Target, a DUF7666 domain-containing protein from Lightbulbvirus: MKVGYKSTSIEGKCLKNTYEVGKEYIVDKKEVIREISTLGASPVEDKSLRVHSEEVIHYCDNFSDCQNWAKPKYHTRFFEIQVLGRFKNELTKSGTTHIKILKELSESDIKSLKEKALENAVDTILGLKKLRKLQKAFPNLIVGGSISLFLQGVKLGRLTARDRDPSDFDLISPYWINLEDVGAELLDSKNSGNSFNETYTYEGIKLDLAISNTSKFSIVEHNGHKYKVNSIFEILGHKISYATQKNGHKHRKDIMEIIGIKTENK

Starting binder, a nanobody: EVQLVESGGGLVQPGRSLTLSCAASGFDIGNSYAGWYRQAPGKQRELVAAIRRRRIRYADSVKGRFTISRDNAKNSIYLQMNSLRPEDTALYYCAAVDRYDDKLYWGQGTQVTVSS

Computed backbone of the complex, before any changes:
Amino acid sequence: MKVGYKSTSIEGKCLKNTYEVGKEYIVDKKEVIREISTLGASPVEDKSLRVHSEEVIHYCDNFSDCQNWAKPKYHTRFFEIQVLGRFKNELTKSGTTHIKILKELSESDIKSLKEKALENAVDTILGLKKLRKLQKAFPNLIVGGSISLFLQGVKLGRLTARDRDPSDFDLISPYWINLEDVGAELLDSKNSGNSFNETYTYEGIKLDLAISNTSKFSIVEHNGHKYKVNSIFEILGHKISYATQKNGHKHRKDIMEIIGIKTENK
Amino acid sequence: EVQLVESGGGLVQPGRSLTLSCAASGFDIGNSYAGWYRQAPGKQRELVAAIRRRRIRYADSVKGRFTISRDNAKNSIYLQMNSLRPEDTALYYCAAVDRYDDKLYWGQGTQVTVSS
């Protein structure tokens, strides 16, 4: 089912039409509109449609775009709609020949949509799609550091603002892998003593790869995607170890954020 | 059944050479991340040398002294260890990941002892 969003005035009006929940609306053109509805209409992309015309009913794929197009004077009510006809998506506005008004969005619905949009934007800034590509290519690859904490529910505030470049992934593998196999570029390799570390650039992100066959991991789900992450208990143990050192006040603060999140996220 | 079998370890004097062999069965070593790892008593296991296709990596401590190679026809990898030092004393493991199933396989290890 293809879902979109639409705004109207307080009277339920947008351009020439008044929109009501449960009703279907079809562009009145030379086509047999009843036949589209009675065929159990499935939305079909049609790149020949002119979105900026009266040939379509306008909608947005994302609520944020719908809200941005709304003007306080003319668009004060928001609806979830089903796309039933031919459609064309453009960057911030879309058009279709046939919609059904599914429900009017409450203040609570709007708050939830805004929170989800912010969460998706954070995922994009953190590069989580790129991380998924890496873990698909290398299923034993573990993400550590601040991304691991974020995925396990630690808020990005102080921990990420303090030391996090959003273009960095801290990666752990139980065996040597060559990230050049997926198009990353090797920047540096330091393989001395009991450590093996390589630095790459990958699609604008800096990757720090470590080899460790003793690292523990968890599988976590975030926004419908699974990630293999370094265990929060290993991260906490590392922070506790540093917190006992002479200059450990920073790590003590990190520990308090981690512990607070664990107790607050019941 | 996947197996990795190491051979060639032993006791040698400093400055001498050894060659370790690792024969793979049950998968194609040519389509693998494969390498040698070592563990000295009381230390963590560390990478010594690894090979994938035409790319090779060495630990800094062994560069110029050790050489990894692969023979696809014998389904084997080798570690030529020259100019051995007492700090090279460790249990040496062959390891490989077959890209078909992405499982990490380890050999049982072969002891290398460098002592006067």
């Amino acid at each position: 089912m293809k879902v979109g969003y639409k705004s109207t005035s307080i009277e339920g009006k947008c351009l020439k039409n008044t929109y009501e929940v449960g009703k279907e609306y079809i562009v009145d053109k030379k086509e047999v509109i009843r036949e589209i509805s009675t065929l159990g209409a499935s939305p079909v992309e049609d790149k020949s449609l002119r979105v900026h015309s009266e040939e379509v009913i306008h909608y947005c794929d994302n609520f944020s775009d719908c809200q941005n197009w709304a003007k306080p004077k003319y668009h004060t009510r928001f609806f979830e709609i089903q796309v039933l006809g031919r459609f064309k998506n453009e960057l911030t506005k879309s058009g279709t020949t046939h919609i059904k008004i599914l429900k009017e969005l409450s203040e609570s619905d709007i708050k939830s949509l805004k929170e989800k949009a912010l969460e998706n934007a954070v995922d994009t800034i953190l590069g989580l799609k790129k991380l998924r590509k890496l873990q698909k290519a290398f299923p034993n690859l573990i993400v550590g550091g601040s991304i691991s904490l974020f995925l396990q529910g630690v808020k990005l505030g102080r921990l990420t603002a303090r030391d996090r470049d959003p273009s960095d992934f801290d990666l752990i593998s139980p065996y040597w892998i060559n990230l050049e196999d997926v198009g990353a570029e090797l920047l540096d390799s330091k393989n001395s003593g009991n450590s093996f570390n390589e630095t790459y650039t990958y699609e604008g992100i800096k990757l720090d790869l470590a080899i460790s066959n003793t690292s523990k991991f968890s599988i976590v789900e975030h926004n419908g995607h699974k990630y293999k992450v370094n265990s929060i208990f290993e991260i906490l143990g590392h922070k506790i170890s540093y917190a006992t050192q002479k200059n450990g006040h920073k790590h003590r603060k990190d520990i308090m954020e981690i512990i607070g999140i664990k107790t607050e996220n019941k | 059944e996947v197996q990795l079998v190491e051979s060639g370890g032993g006791l040698v004097q400093p400055g001498r050479s050894l060659t370790l062999s690792c024969a793979a069965s049950g998968f194609d070593i040519g389509n693998s991340y494969a390498g040698w790892y070592r563990q000295a008593p009381g230390k963590q296991r560390e990478l010594v040398a690894a090979i994938r296709r035409r790319r090779i990596r060495y630990a800094d401590s062994v560069k110029g002294r050790f050489t990894i190679s692969r023979d696809n026809a014998k389904n084997s990898i080798y570690l030529q260890m020259n100019s051995l030092r007492p700090e090279d004393t460790a249990l040496y493991y062959c390891a490989a990941v077959d890209r078909y199933d992405d499982k990490l396989y380890w050999g049982q290890g072969t002891q290398v002892t460098v002592s006067s």

The site centres on a target loop running from Pro174 to Asn178, which includes the aromatic Tyr175 and Trp176. Around it lie the acidic Glu180, Asp181 and Glu198, a loop carrying Phe138, and a polar stretch from Asn191 to Asn194. Numbering is sequential along each chain and follows no antibody scheme. Every structure and effect described here is computed, not measured.

## Round 1

Binder Tyr33, in CDR1, lies against target Phe138 and Tyr175 through Asn178, hydrogen bonding to Asp181 and the Asn178 backbone. Binder Arg57, in CDR2, rests on Trp176 and forms salt bridges with Glu180 and Glu198. Is predicted binding lower or higher after Tyr33 to Trp and Arg57 to Ala?

Far lower, and the binder cannot be placed reliably. Lost hydrogen bonds, lost salt bridges or both could be responsible.

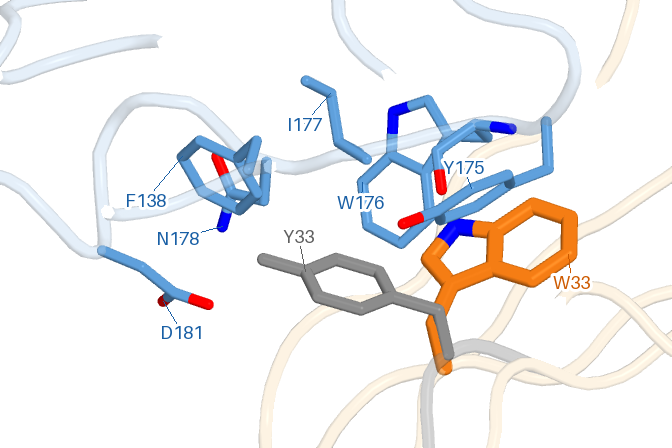
Tyr33 to Trp, overlaid on the earlier pose near target Phe138, Trp176 and Asp181, with the old side chain gray, the new one orange and target residues blue. The close-ups each come from a single predicted structure, whose polar contacts are dashed; a bond that most other predictions lack is treated as absent in the text.

## Round 2

Binder Tyr33 to Phe keeps the ring but removes the hydroxyl that bonds to target Asn178 and Asp181. Does it disrupt the modelled association?

Yes, severely, leaving no dependable pose. Since only the hydroxyl differs, its hydrogen bonds probably anchor the ring in place.

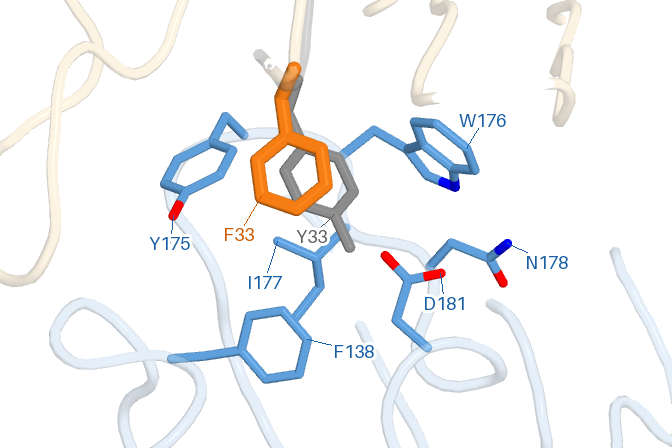
Tyr33 to Phe, overlaid on the earlier pose beside target Asn178 and Asp181.

## Round 3

Binder Tyr33 and Val97, in CDR3, both touch target Tyr175. What happens to predicted binding with Tyr33 to Leu and Val97 to Lys?

It drops sharply, and the arrangement becomes uncertain. Leucine lacks both ring and hydroxyl, while lysine brings charge to a nonpolar contact. Either could contribute.

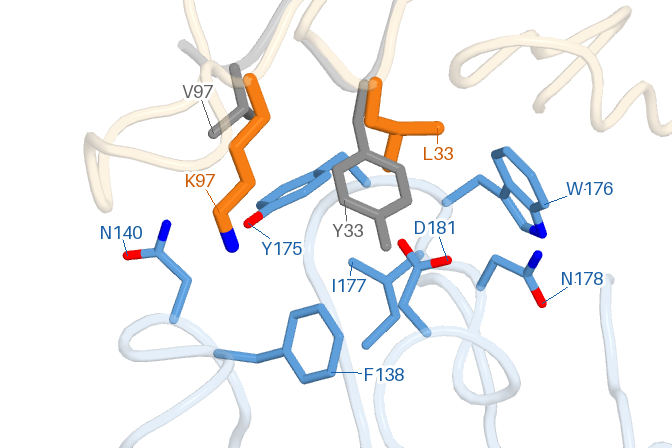
Tyr33 to Leu and Val97 to Lys, overlaid on the earlier pose near target Phe138, Asn140 and Tyr175.

## Round 4

Binder Gly30 has no lasting target contact, and binder Ala59 only grazes target Asn191. Are Gly30 to Arg and Ala59 to Tyr together predicted to strengthen or weaken binding?

They are predicted to strengthen it, and both are carried forward. Tyr59 lies against target Asn191 and hydrogen bonds to the backbone of Gly193 and Asn194, while Arg30 finds no steady partner. The new contacts offer a plausible reason, though neither replacement is tested alone.

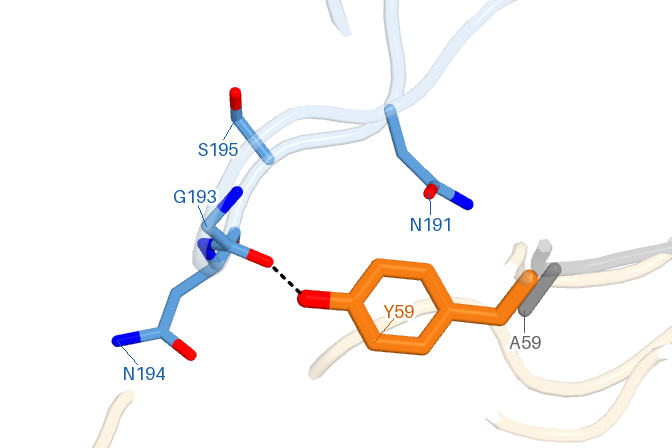
Ala59 to Tyr beside target Asn191, Gly193 and Asn194.

## Round 5

Binder Arg52 rests on target Trp176 and forms a salt bridge with Asp181. What is the net effect of Arg52 to Gln on the best design so far?

A net loss in predicted binding. Glutamine keeps the Trp176 contact but cannot form the salt bridge. Binder Arg55 also trades its bridge to Glu180 for contact with Asn178, and binder Arg99 leaves Phe138. Poorer pairing with the target's acidic helix is the likely cause.

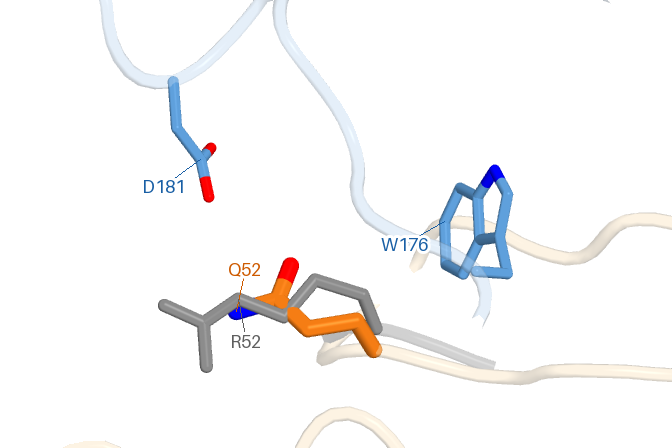
Arg52 to Gln beside target Trp176 and Asp181.

## Round 6

Binder Tyr33 still bonds to target Asn178 and Asp181. With Arg30 and Tyr59 now in the binder, is computed binding lower or higher after Tyr33 to Phe?

Much lower, with no trustworthy pose. The added contacts at position 59 apparently cannot make up for the hydroxyl.

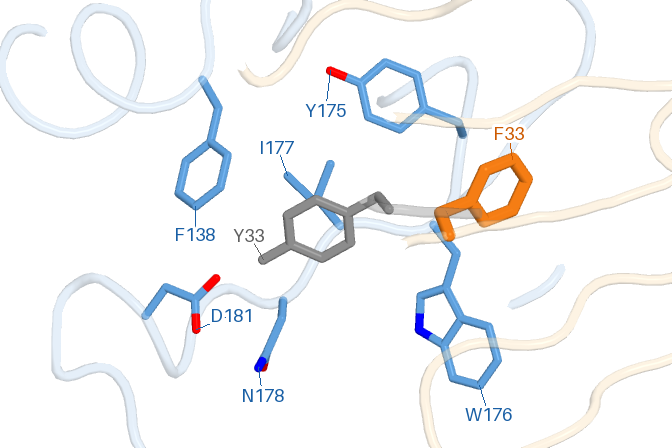
Tyr33 to Phe among target Phe138, Asn178 and Asp181.

## Round 7

Binder Tyr33 hydrogen bonds to target Asn178 and Asp181, and binder Tyr59 to Gly193 and Asn194. Do Tyr33 to Phe and Tyr59 to Arg disrupt the predicted association?

Yes, heavily, and no clear binding mode emerges. Phe33 alone already causes a large loss, so this says little about Arg59.

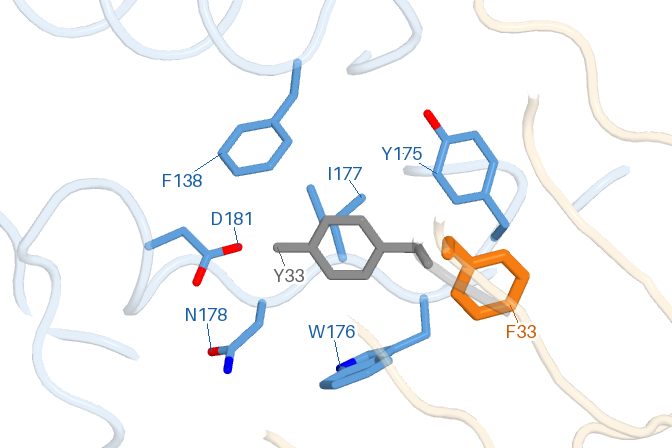
Tyr33 to Phe near target Tyr175, Trp176 and Asp181.

## Round 8

Binder Tyr59 touches target Asn191 and bonds to the backbone just beyond it. What happens to modelled binding with Tyr59 to Gln?

It increases, and Gln59 joins Arg30 in the best design so far. Glutamine gives up those hydrogen bonds but fits along target Asn191, Ser192 and Gly193. In the binder's framework, Glu46 now meets Gly193, and Leu47 gains contact with Ile211 and a backbone hydrogen bond to Asn191. Binder Tyr37, Arg45 and Arg57 lose contact with Tyr175, Asn213 and Phe196, respectively. The slimmer side chain may let the framework settle closer to the polar stretch.

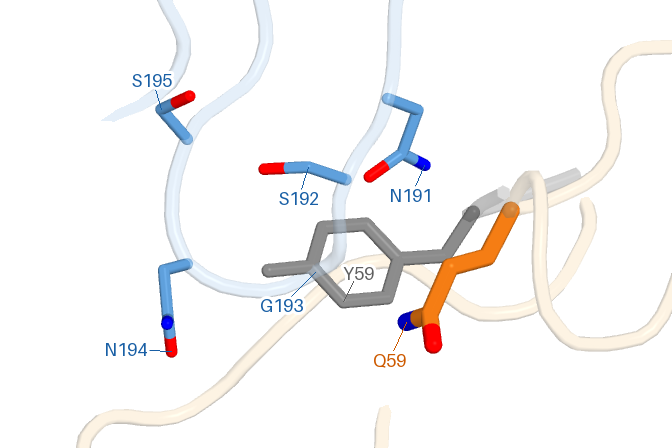
Tyr59 to Gln along target Asn191 through Ser195.

## Round 9

Binder Gln59 lines target Asn191 through Gly193, while binder Tyr33 holds the central loop. Are Tyr33 to Phe and Gln59 to Ala expected to strengthen or weaken binding?

They are expected to weaken it greatly, and the binder's position is unresolved. Alanine may sacrifice packing, but its effect cannot be separated from that of the missing hydroxyl.

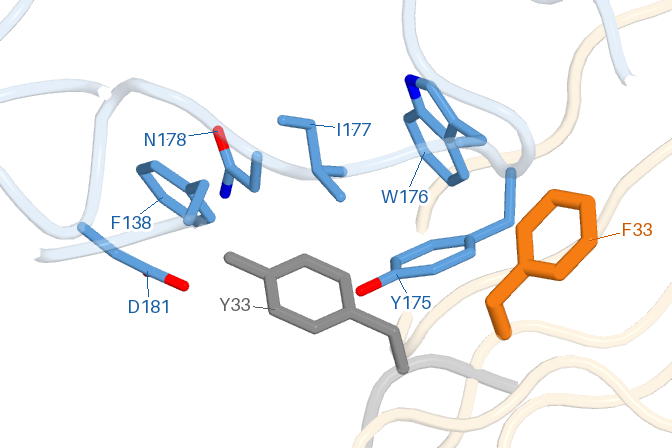
Tyr33 to Phe beside target Tyr175 through Asn178.

## Round 10

Binder Arg55 forms a salt bridge with target Glu180, next to the Asp181 that binder Tyr33 engages. What is the net effect of Tyr33 to Phe with Arg55 to Asn?

A large net loss in predicted binding, without a credible pose. Both replacements remove a link to the acidic helix, but Phe33 masks whatever Asn55 does.

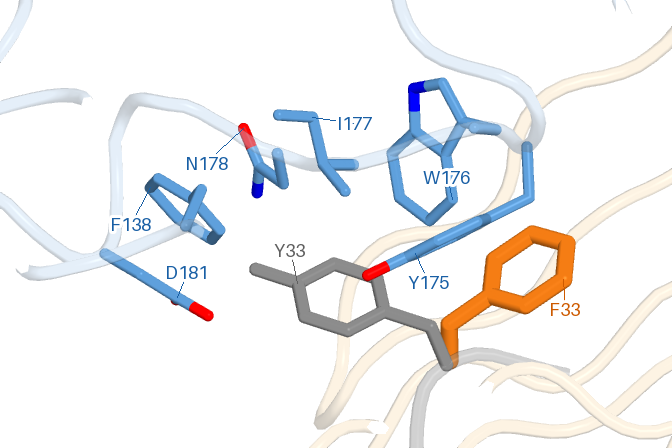
Tyr33 to Phe, overlaid on the earlier pose near target Trp176, Asn178 and Asp181.

## Round 11

Binder Arg52 and Arg57 both lean on target Trp176, and between them pair with Glu180, Asp181 and Glu198. Is predicted binding lower or higher after Arg52 to Met and Arg57 to Trp?

Far lower, and the complex is poorly defined. These uncharged side chains could offer packing, but probably leave the acidic residues short of partners.

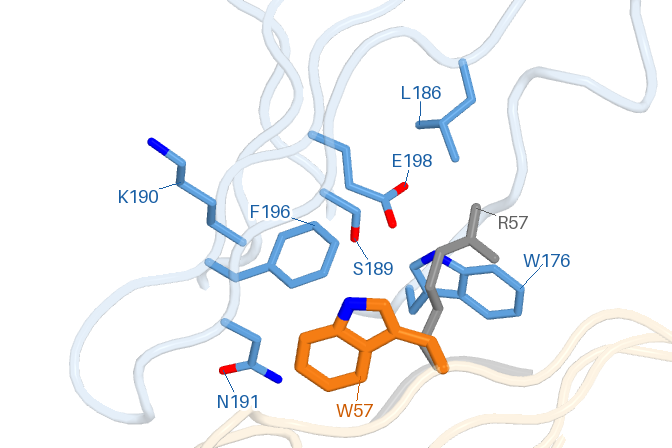
Arg57 to Trp, overlaid on the earlier pose near target Trp176, Phe196 and Glu198.

## Round 12

Binder Tyr58 only brushes target Asn191, whereas binder Gln59 sits against Asn191 through Gly193. Do Tyr58 to Ser and Gln59 to Asn disrupt the computed association?

Yes, it weakens. Ser58 stays marginal, and Asn59 merely skims the polar stretch. Binder Leu47 loses its hydrogen bond to Asn191, and binder Arg57 its packing against Glu198. Shorter reach at position 59 may matter, although this pair cannot establish that.

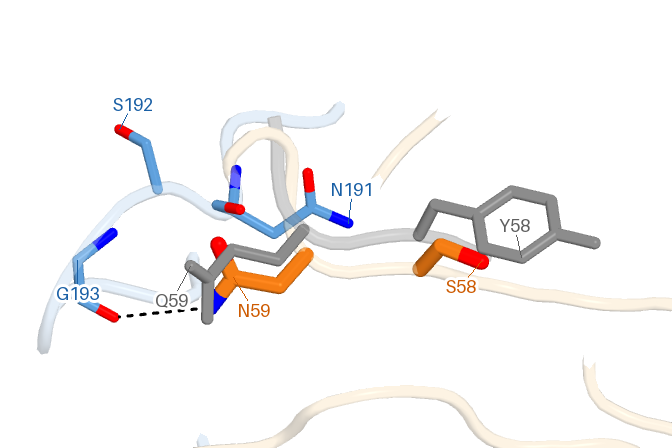
Tyr58 to Ser and Gln59 to Asn beside target Asn191, Ser192 and Gly193.

## Round 13

Binder Gln59 to Asn alone keeps the amide but shortens the side chain lining target Asn191 through Gly193. Is it predicted to strengthen or weaken binding?

It is predicted to weaken it. Asn59 makes only glancing contact, binder Glu46 leaves Gly193, and binder Leu47 loses its Trp176 contact and its bond to Asn191. Glutamine's extra methylene seems to provide the reach for a close fit.

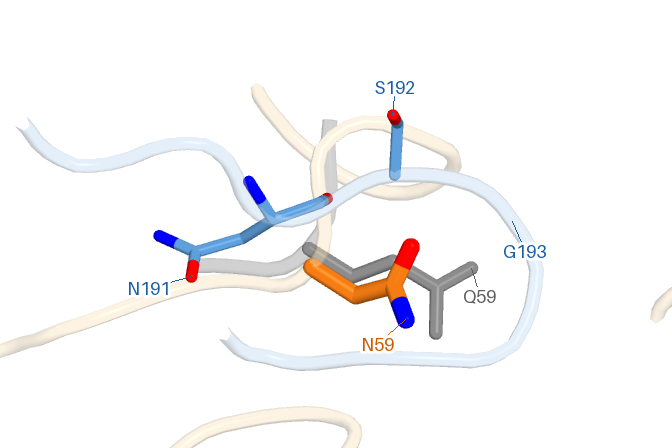
Gln59 to Asn beside target Asn191, Ser192 and Gly193.

## Round 14

Binder Tyr33 nestles against target Phe138 and the central loop, bonding to Asn178 and Asp181. What is the net effect of Tyr33 to Trp by itself?

A steep loss in modelled binding, with no reliable placement. The indole is bulkier, and its NH presumably cannot reproduce the hydroxyl's bonding geometry.

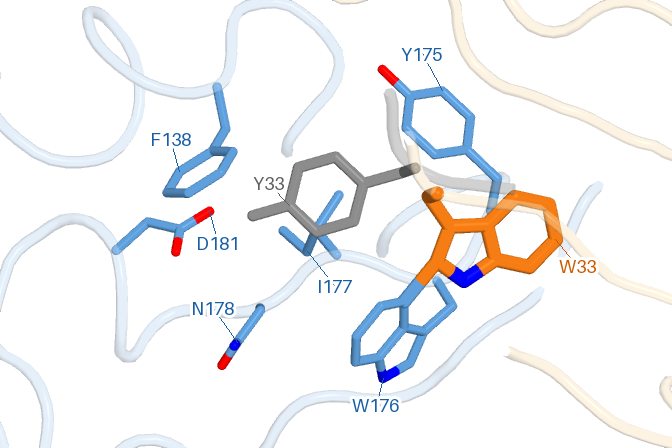
Tyr33 to Trp among target Phe138, Trp176, Asn178 and Asp181.

## Round 15

Binder Arg57 lies against target Trp176 and Glu198, with salt bridges to Glu180 and Glu198. What happens to predicted binding with Arg57 to Phe?

It decreases greatly, and the pose is left in doubt. An aromatic ring apparently cannot stand in for a positive charge between these glutamates.

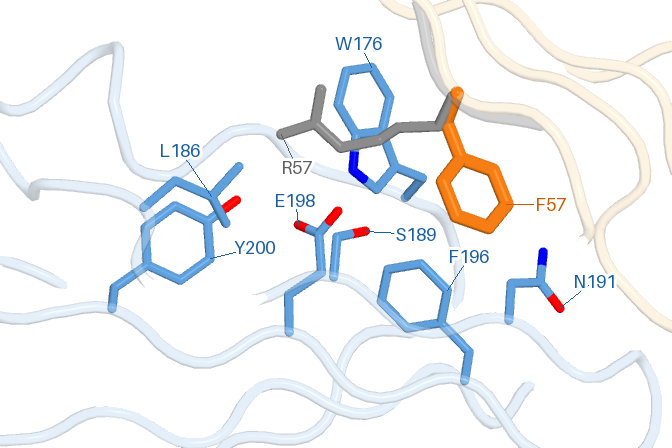
Arg57 to Phe, overlaid on the earlier pose near target Trp176, Phe196, Glu198 and Tyr200.

## What the predictions favor

The best design overall carries Gly30 to Arg and Ala59 to Gln: EVQLVESGGGLVQPGRSLTLSCAASGFDIRNSYAGWYRQAPGKQRELVAAIRRRRIRYQDSVKGRFTISRDNAKNSIYLQMNSLRPEDTALYYCAAVDRYDDKLYWGQGTQVTVSS

Its predicted binding is far better than that of the starting design, and its interface is modelled with moderate confidence.

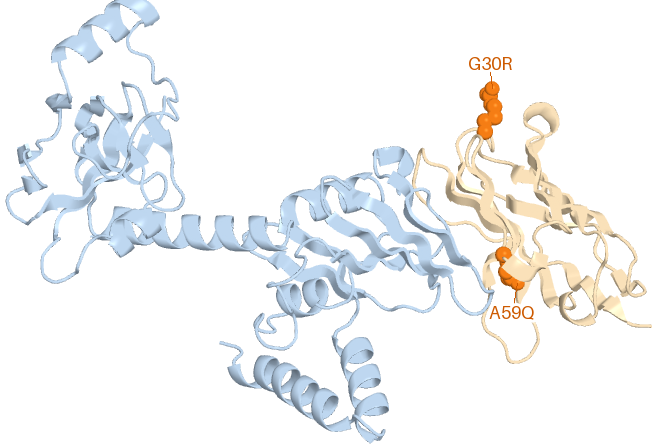
The final complex, with the target pale blue, the binder pale orange and side chains that differ from the start as orange spheres.

The predictions favor tyrosine at binder position 33, with its ring against the target's central loop and its hydroxyl reaching Asn178 and Asp181. Even the similar Phe and Trp fare much worse. They also favor arginine at binder positions 52 and 57, where a long side chain can cover target Trp176 and deliver positive charge to Glu180, Asp181 and Glu198.

At binder position 59, glutamine fits the target's polar stretch better than the bulkier tyrosine or the shorter asparagine. The separate contributions of binder positions 30, 55, 58 and 97 remain untested. The changes to avoid are removing the Tyr33 hydroxyl, neutralizing Arg52 or Arg57, and shortening Gln59.